# Shaping a minibinder against a Mycobacterium tuberculosis FHA protein

The target is an FHA domain-containing protein from Mycobacterium tuberculosis.

Target sequence: HPYHEALWRQLIAAYYVSERQSDALDAYRRLKTRLAEDLGVDPGPKVRTLYEQVLRQQALDTRVVVQAAAGDIIRALEHSPGMTDRSPRAAIRDAAGHRSPLGRLPLRIGRSKSNDMVLPDGKVSPYHAVIVNTGESFMITDLRSVNGVYVRGRRIATTATLNDGDHIRIGDHELTFEVIPHESGR

Starting minibinder: GPEEWVPLVYIQIDVDKETLKKFARRVNAETFQKFVDELSKEIGKPLDIYLFLNANLYVQFIVLGDELSKEEIERIRDAIKKFIEEVAQ

This is the structural model for those sequences.
Amino acid sequence: HPYHEALWRQLIAAYYVSERQSDALDAYRRLKTRLAEDLGVDPGPKVRTLYEQVLRQQALDTRVVVQAAAGDIIRALEHSPGMTDRSPRAAIRDAAGHRSPLGRLPLRIGRSKSNDMVLPDGKVSPYHAVIVNTGESFMITDLRSVNGVYVRGRRIATTATLNDGDHIRIGDHELTFEVIPHESGR
Amino acid sequence: GPEEWVPLVYIQIDVDKETLKKFARRVNAETFQKFVDELSKEIGKPLDIYLFLNANLYVQFIVLGDELSKEEIERIRDAIKKFIEEVAQ
Repeated sequence: HPYHEALWRQLIAAYYVSERQSDALDAYRRLKTRLAEDLGVDPGPKVRTLYEQVLRQQALDTRVVVQAAAGDIIRALEHSPGMTDRSPRAAIRDAAGHRSPLGRLPLRIGRSKSNDMVLPDGKVSPYHAVIVNTGESFMITDLRSVNGVYVRGRRIATTATLNDGDHIRIGDHELTFEVIPHESGR
Repeated sequence: GPEEWVPLVYIQIDVDKETLKKFARRVNAETFQKFVDELSKEIGKPLDIYLFLNANLYVQFIVLGDELSKEEIERIRDAIKKFIEEVAQ
């Protein structure tokens, strides 16, 4: 087969240099599955090394987000004498206007029916993204999806903090993060 | 209701304020990635683990892996607890 690992390595590298890290990782996983099914083997060392490089770069790219979030958490702990959930009341609104409220537990988003928000779209990965409450804000995290997560029109590397009115695109689904104002001033 | 096991696993570890502060100051992507790599080798399966700090005195982890058993999940939970303790020491 003329386009085995060499062609897959070229595809993975092309995704990587195009800043499509999630696509590169998914391409590797597809190769691994095909090799196991067709030949009963694991991917060779050259393509494994490339995969590990993409993973390392993705981990390094999330380091700034972790450090910034850590700084916010430390400041919150120093300025609050007791524990306080300071995250705003928020929801994710879909194109039909339905709102899914956000709470203390992660909101799982994906094509699989095991998610909290199920997006039945072939362009959506089974476990595509998660929205996490940090006690100060909400963050959306791309779970190495095939087609990525777009926030404010840009494909996020891994994680982004959500602000009121932020547009989120997952596959063909357009979502909006909304802070819910207090009713009657409460 | 939830299935007996789930491909996406949520783990929450409650911590006291001082542990969270020390962990938040010391943890970084490189150290965490090394931990995940070593844990993946121990479990014998590739793992993707996402870490989130929470000001309500817990650390959250989202774990993705090939079909994890209840025993494997508990081993991952125990390893995560140890990692937090070691970093915050």

All structures and outcomes here are computed, not measured: each effect comes from comparing predicted interfaces.

## 1. E3D, V6L and A55V

If we introduce E3D, V6L and A55V together, should we expect the binder to improve?

Result: Yes, improvement is expected, and this mutant becomes the running best. Binder positions 3 and 6 make no steady target contact before or after. In a binder loop, Ala55 lies against the target's Gly135 and forms a backbone hydrogen bond with Thr134. Val55 keeps both and also reaches the target's Ile73 and Glu136, though a few contacts elsewhere drop away. Valine is a plausible contributor, but this mutant alone cannot separate the replacements.

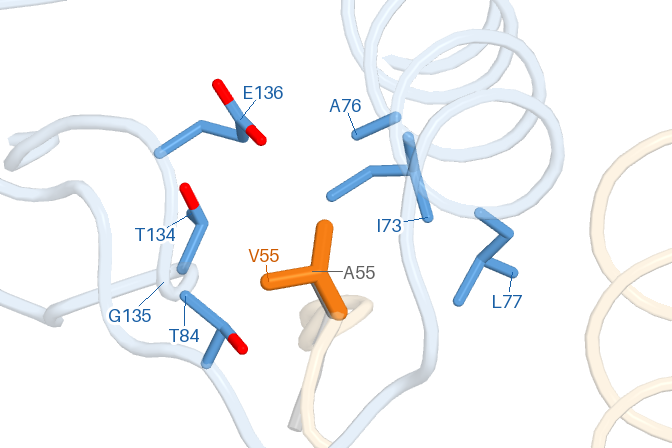
A55V near target Ile73, Thr134, Gly135 and Glu136, with the old side chain gray, the new one orange and target residues blue. The close-ups each come from a single predicted structure, whose polar contacts are dashed; the text follows the consensus of the predictions, so the two can differ.

## 2. L20E, E30D and L53A

What do L20E, E30D and L53A together do to predicted binding?

Result: They impair it severely, and the model cannot place the binder with confidence. In the running best, the binder's Leu20, on helix 1, touches target Leu77, and its Leu53, on strand 2, meets target Ala70 and Ile73. Binder Glu30 has no steady partner. Charging one leucine and shortening the other probably spoils this hydrophobic packing, though no single replacement can be blamed.

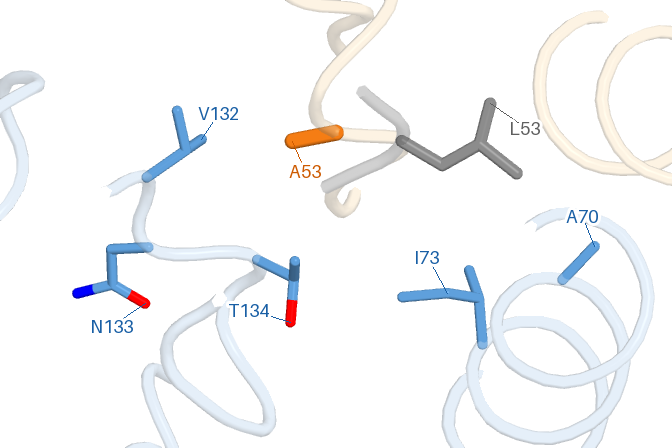
L53A, overlaid on the earlier pose, near target Ala70 and Ile73.

## 3. V55A

Is V55A likely to hurt the interaction with the target?

Result: Yes, it likely does. Binder Ala55 keeps the backbone bond to target Thr134 and the contact with Gly135, but gives up Ile73 and Glu136. Other contacts shift both ways, with binder Leu64 losing its partners. Because only position 55 is reverted, this supports a contribution from valine, presumably by filling space that alanine leaves empty. Val55 stays.

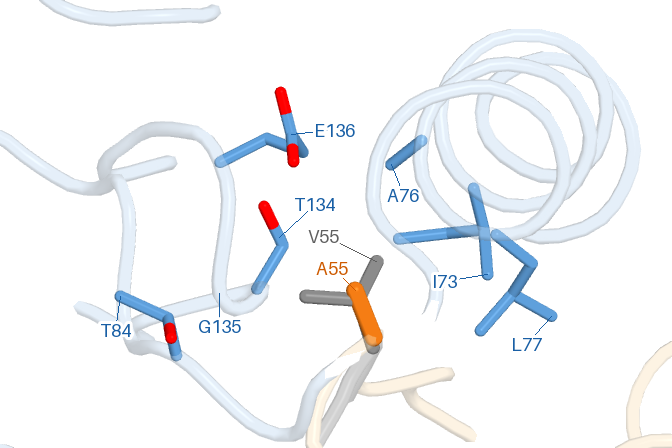
V55A near target Ile73, Thr134, Gly135 and Glu136.

## 4. N54E

Should we expect N54E to improve the binder?

Result: No, expect a steep decline, with no reliable pose. On binder strand 2, Asn54 hydrogen-bonds to the backbone of target Asn133 and rests against Thr134. Glutamate is longer, charged and unable to donate a hydrogen bond from its side chain, so it may be unable to take over that job.

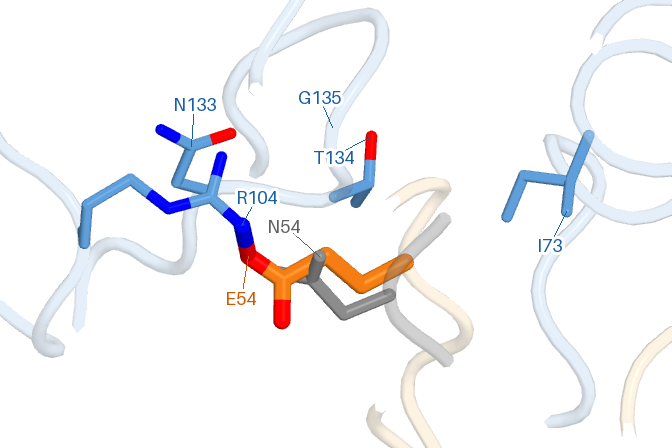
N54E near target Asn133 and Thr134.

## 5. I62M

How does I62M affect predicted binding?

Result: It impairs it. Ile62, on binder strand 3, sits against target Pro106 and Val130. Methionine keeps Pro106 but trades Val130 for Arg108, and the binder moves. Despite some new contacts, binder Tyr50 loses target Thr141 and binder Leu64 loses target Leu143. The compact, branched isoleucine may seat this strand better than a flexible chain does.

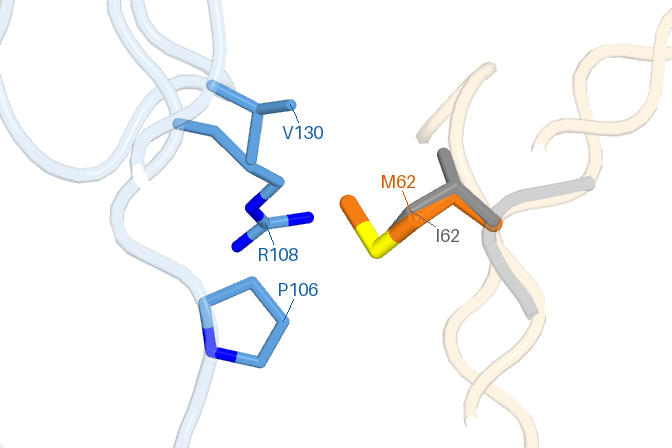
I62M near target Pro106, Arg108 and Val130, with the old binder overlaid on the new pose.

## 6. L8I

Would L8I be likely to harm the interaction?

Result: Yes, a decline is predicted. Leu8, on binder strand 1, touches target Arg108. Isoleucine keeps that contact and adds target Tyr127, while the pose shifts and binder Leu64 loses Tyr127. Moving the branch nearer the backbone may alter the fit, but the contacts do not clearly explain the decline.

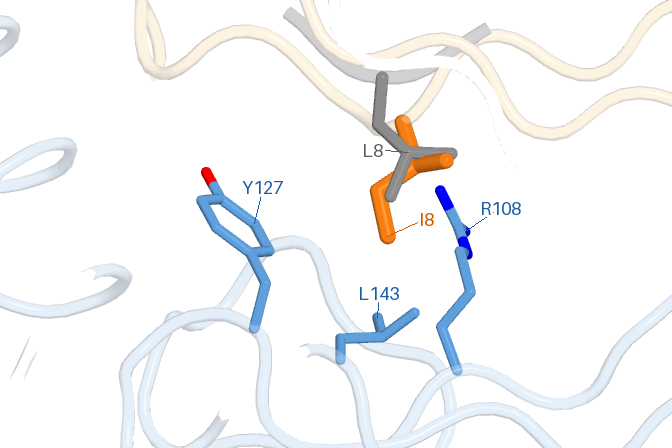
L8I near target Arg108 and Tyr127, with the old binder overlaid on the new pose.

## 7. L64M

If we make L64M, should the binder improve?

Result: No, expect no meaningful change. Leu64, on binder strand 3, meets target Tyr127 and Leu143. Methionine retains only Leu143, and binder Ile62 slips off target Val130. Either hydrophobic side chain seems adequate here, and the running best keeps leucine.

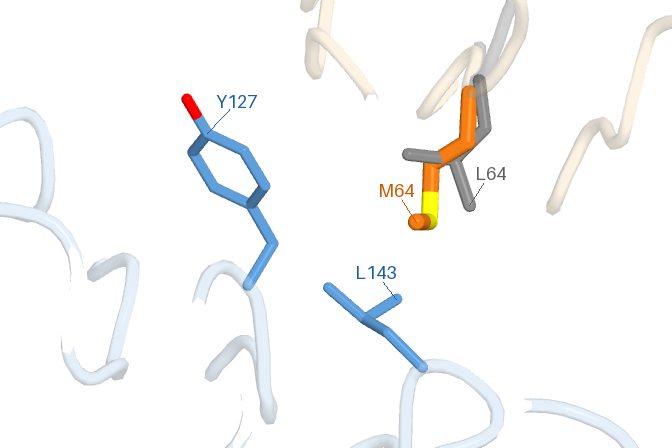
L64M near target Tyr127 and Leu143, with the old binder overlaid on the new pose.

## 8. Q12E

What does Q12E mean for predicted binding?

Result: It improves it, giving a new running best. Gln12, on binder strand 1, has no steady target partner, whereas glutamate forms a salt bridge with target Arg104. The two side chains are nearly the same shape, so the added negative charge is the likely reason.

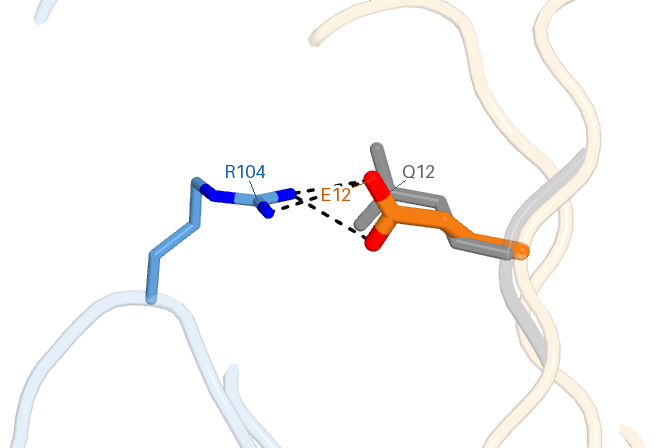
Q12E near target Arg104, with the old binder overlaid on the new pose.

## 9. Q33E

Is Q33E likely to hurt the interaction?

Result: No, it probably stays the same. Gln33, on binder helix 2, has no steady contact in the running best. Glutamate touches target Leu60 but forms no salt bridge, which may be why the added charge earns nothing here. Gln33 is retained.

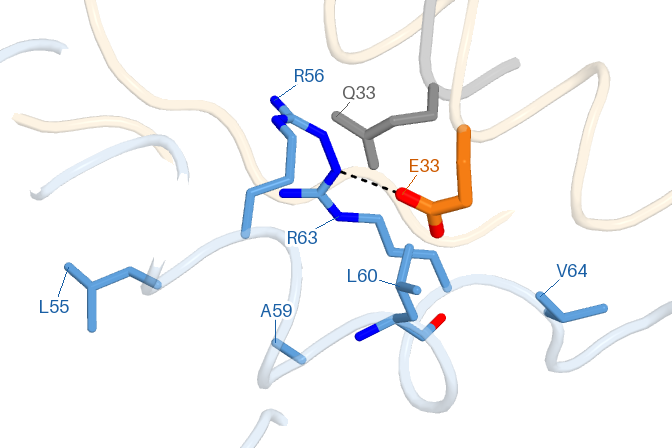
Q33E near target Leu60 and Arg63.

## 10. V55M

Should we expect an improvement from V55M?

Result: No, expect a decline. Binder Met55 keeps all of valine's contacts and adds target Ala76, but binder Lys17 loses its hydrogen bond to the backbone of target Leu77. With alanine also faring worse, the site appears to favor an intermediate size: enough to reach target Ile73 without disturbing the neighbors.

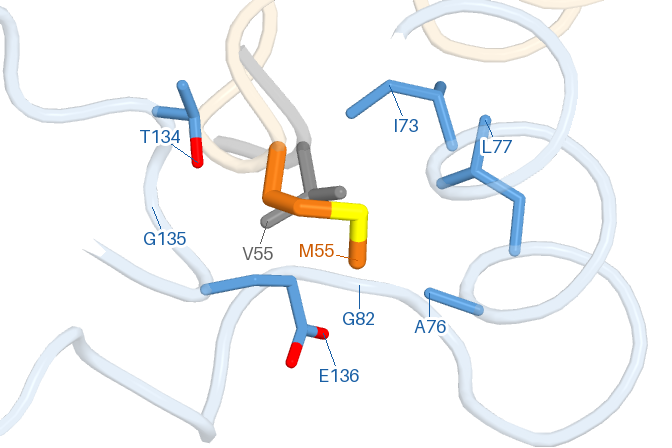
V55M near target Ile73, Ala76, Leu77 and Gly135.

## 11. F52M

What happens to predicted binding with F52M?

Result: It falls sharply, and no trustworthy pose emerges. Phe52, on binder strand 2, lies against Val132 and Thr141 on the target's strands. Methionine is also hydrophobic, which suggests that the ring's bulk or flat, rigid shape matters as well.

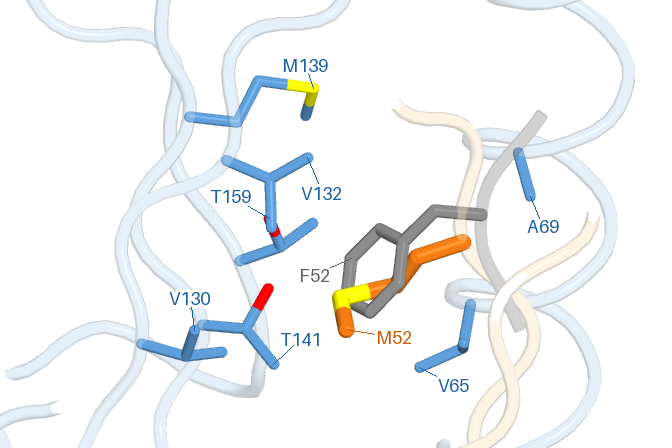
F52M near target Val132 and Thr141.

## 12. E12R, D48S and Y50K

Are E12R, D48S and Y50K together likely to hurt the interaction?

Result: Yes, they likely do, and the pose shifts. Binder Arg12 lacks the salt bridge to target Arg104. On binder strand 2, Ser48 gives up aspartate's salt bridge to target Arg144 and touches Ala59 instead, while Lys50 keeps tyrosine's contact with target Leu143 but loses Thr141. All three make the binder more positive near target arginines, a plausible cause, although their separate effects are unknown.

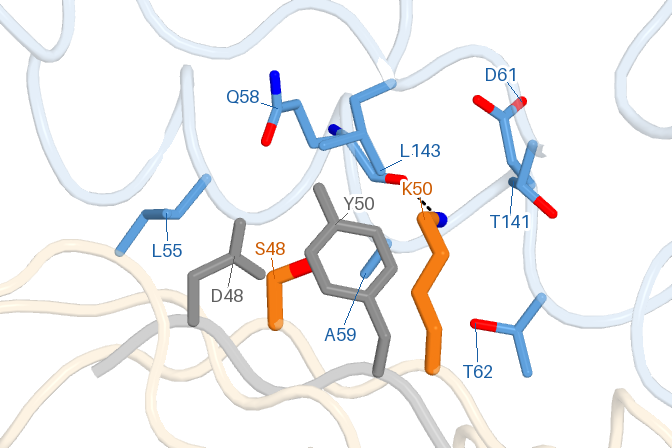
Y50K and D48S near target Ala59, Thr141 and Leu143.

## 13. D37N

If we introduce D37N, should we expect a better binder?

Result: No, expect little difference. Asp37, on binder helix 2, only grazes target Arg56, and asparagine has no steady contact. So marginal a pairing apparently contributes little. The running best is unchanged.

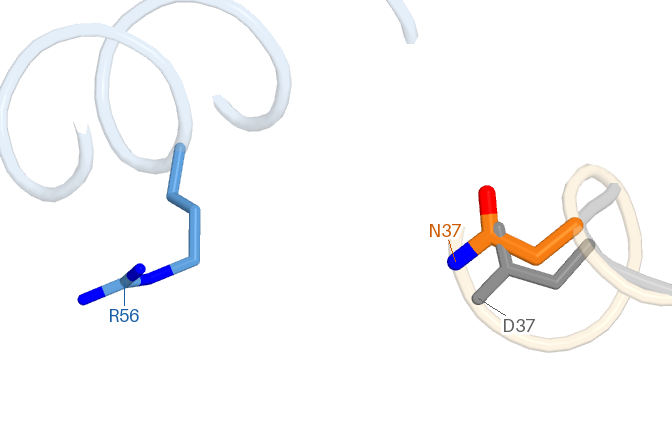
D37N near target Arg56.

## 14. F52G

What is the predicted effect of F52G on binding?

Result: It impairs it greatly, leaving the binder's placement uncertain. Glycine removes the binder side chain that covers target Val132 and Thr141, and may also loosen strand 2. Like methionine, it points to a need for the ring.

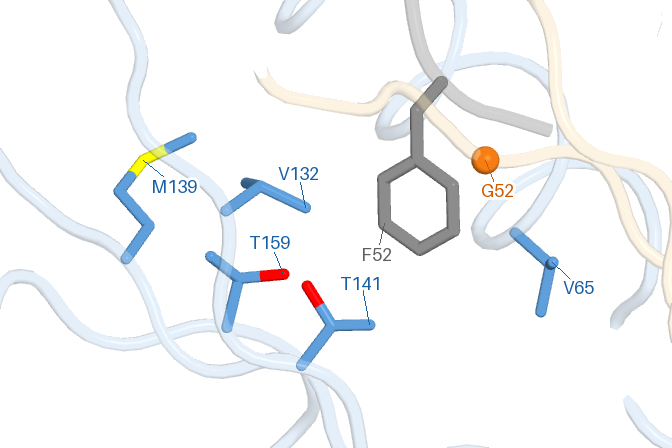
F52G near target Val132 and Thr141.

## 15. N54I

Might N54I damage the interaction?

Result: Yes, the predicted damage is large, and the model finds no convincing pose. Isoleucine at binder position 54 has no polar side-chain group to bond with the backbone of target Asn133. Since both a charged and a hydrophobic replacement fare badly, asparagine's short amide seems to be what fits.

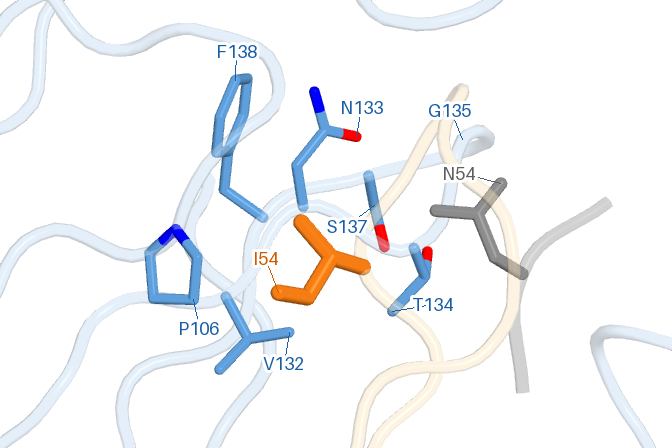
N54I, overlaid on the earlier pose, near target Asn133 and Thr134.

## 16. P7Q

Should P7Q be expected to improve the binder?

Result: Yes, improvement is expected, and this mutant becomes the running best. Pro7, on binder strand 1, rests against target Tyr127, which glutamine merely brushes. The new contacts lie elsewhere: binder Gln33 meets target Arg63, and binder Tyr50 hydrogen-bonds to the backbone of target Arg144. Proline constrains a strand and lacks a backbone NH, so removing it may let the binder settle better, though the local contacts do not explain the gain.

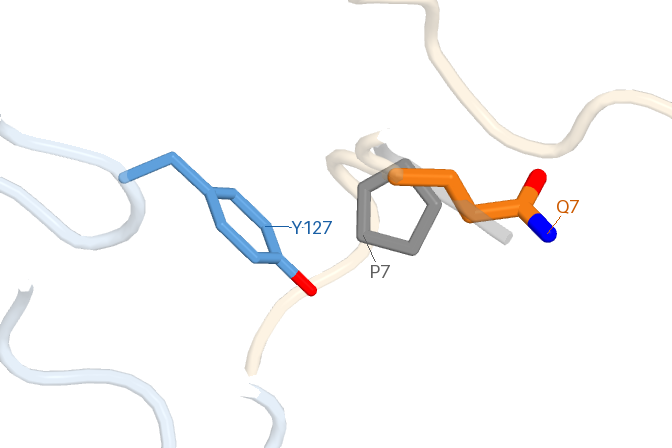
P7Q near target Tyr127, with the old binder overlaid on the new pose.

## 17. F32N, S40G and F52T

How do F32N, S40G and F52T together affect predicted binding?

Result: They impair it severely, and the pose becomes unreliable. On helix 2 of the running best, Phe32 touches target Val64 and Ser40 skims target Ala59. This mutant removes that ring, puts a flexible glycine in the helix and takes Phe52 away from target Val132 and Thr141. The earlier mutants suggest that losing Phe52 could suffice, but the three effects cannot be separated.

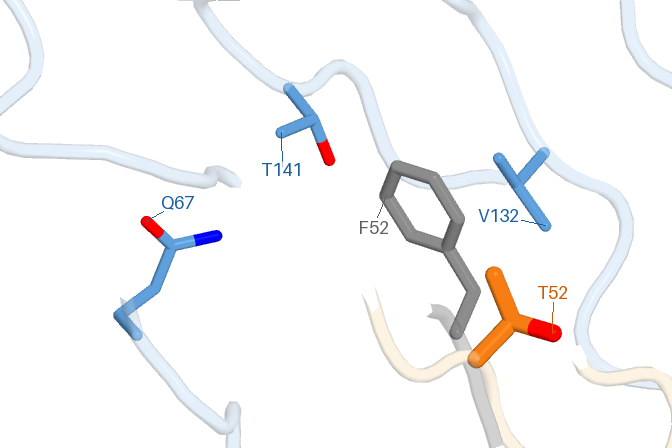
F52T near target Val132 and Thr141.

## 18. V27I

Is V27I likely to hurt the interaction?

Result: No, it probably stays the same. In a binder loop, Val27 only just reaches target Val66. The larger isoleucine makes fuller contact, while binder Gln33 loses target Arg63. The changes may offset each other, and Val27 stays.

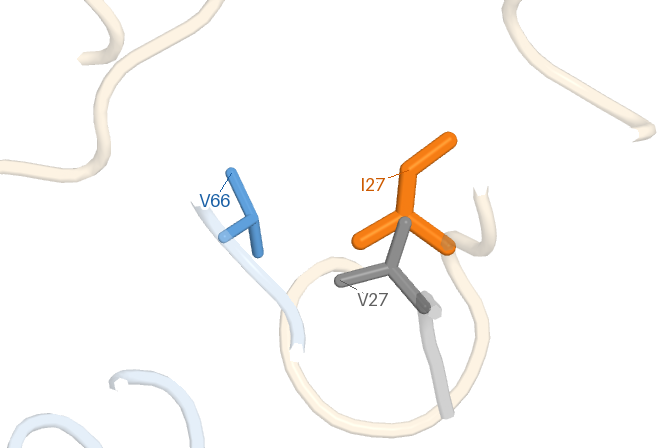
V27I near target Val66.

## The overall best

The best design is mutant 16, carrying E3D, V6L, P7Q, Q12E and A55V. It is predicted to be far better than the start, and its interface is modelled with confidence.

Final sequence: GPDEWLQLVYIEIDVDKETLKKFARRVNAETFQKFVDELSKEIGKPLDIYLFLNVNLYVQFIVLGDELSKEEIERIRDAIKKFIEEVAQ

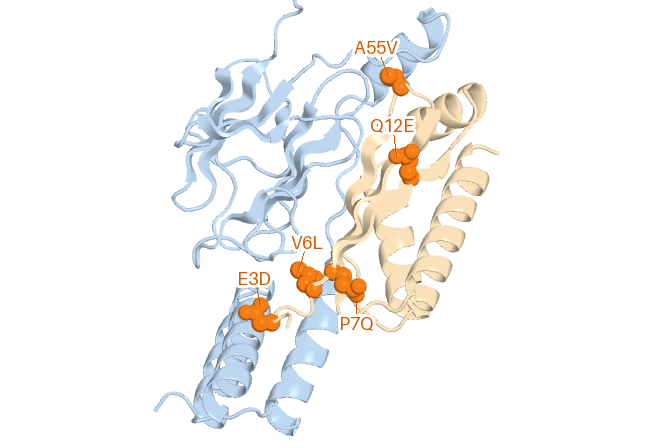
The final complex, with the target pale blue, the binder pale orange and side chains that differ from the start shown as orange spheres.

## What this target wants

The predictions most strongly favor keeping binder strand 2 intact: an aromatic ring at 52 over target Val132 and Thr141, and asparagine at 54 bonding to the backbone of target Asn133. In the adjoining loop, they favor a medium, branched side chain at 55 against target Ile73 and Gly135. They also prefer leucine at binder position 8 and isoleucine at 62, near target Arg108 and Pro106, a negative charge at 12 facing target Arg104, and glutamine over proline at 7.

The binder's hydrophobic Leu20, Phe32 and Leu53, its Tyr50, and its Asp48 paired with target Arg144 look worth keeping, though they are changed only in groups. Binder positions 27, 33, 37 and 64 tolerate the conservative replacements tried.

The predictions argue against replacing binder Phe52 or Asn54, using methionine at 55 or 62, shrinking 55 to alanine and, more tentatively, adding positive charge near the target's arginines. An extra contact is not enough to make a design better, since several mutants gain one and still hold level or decline.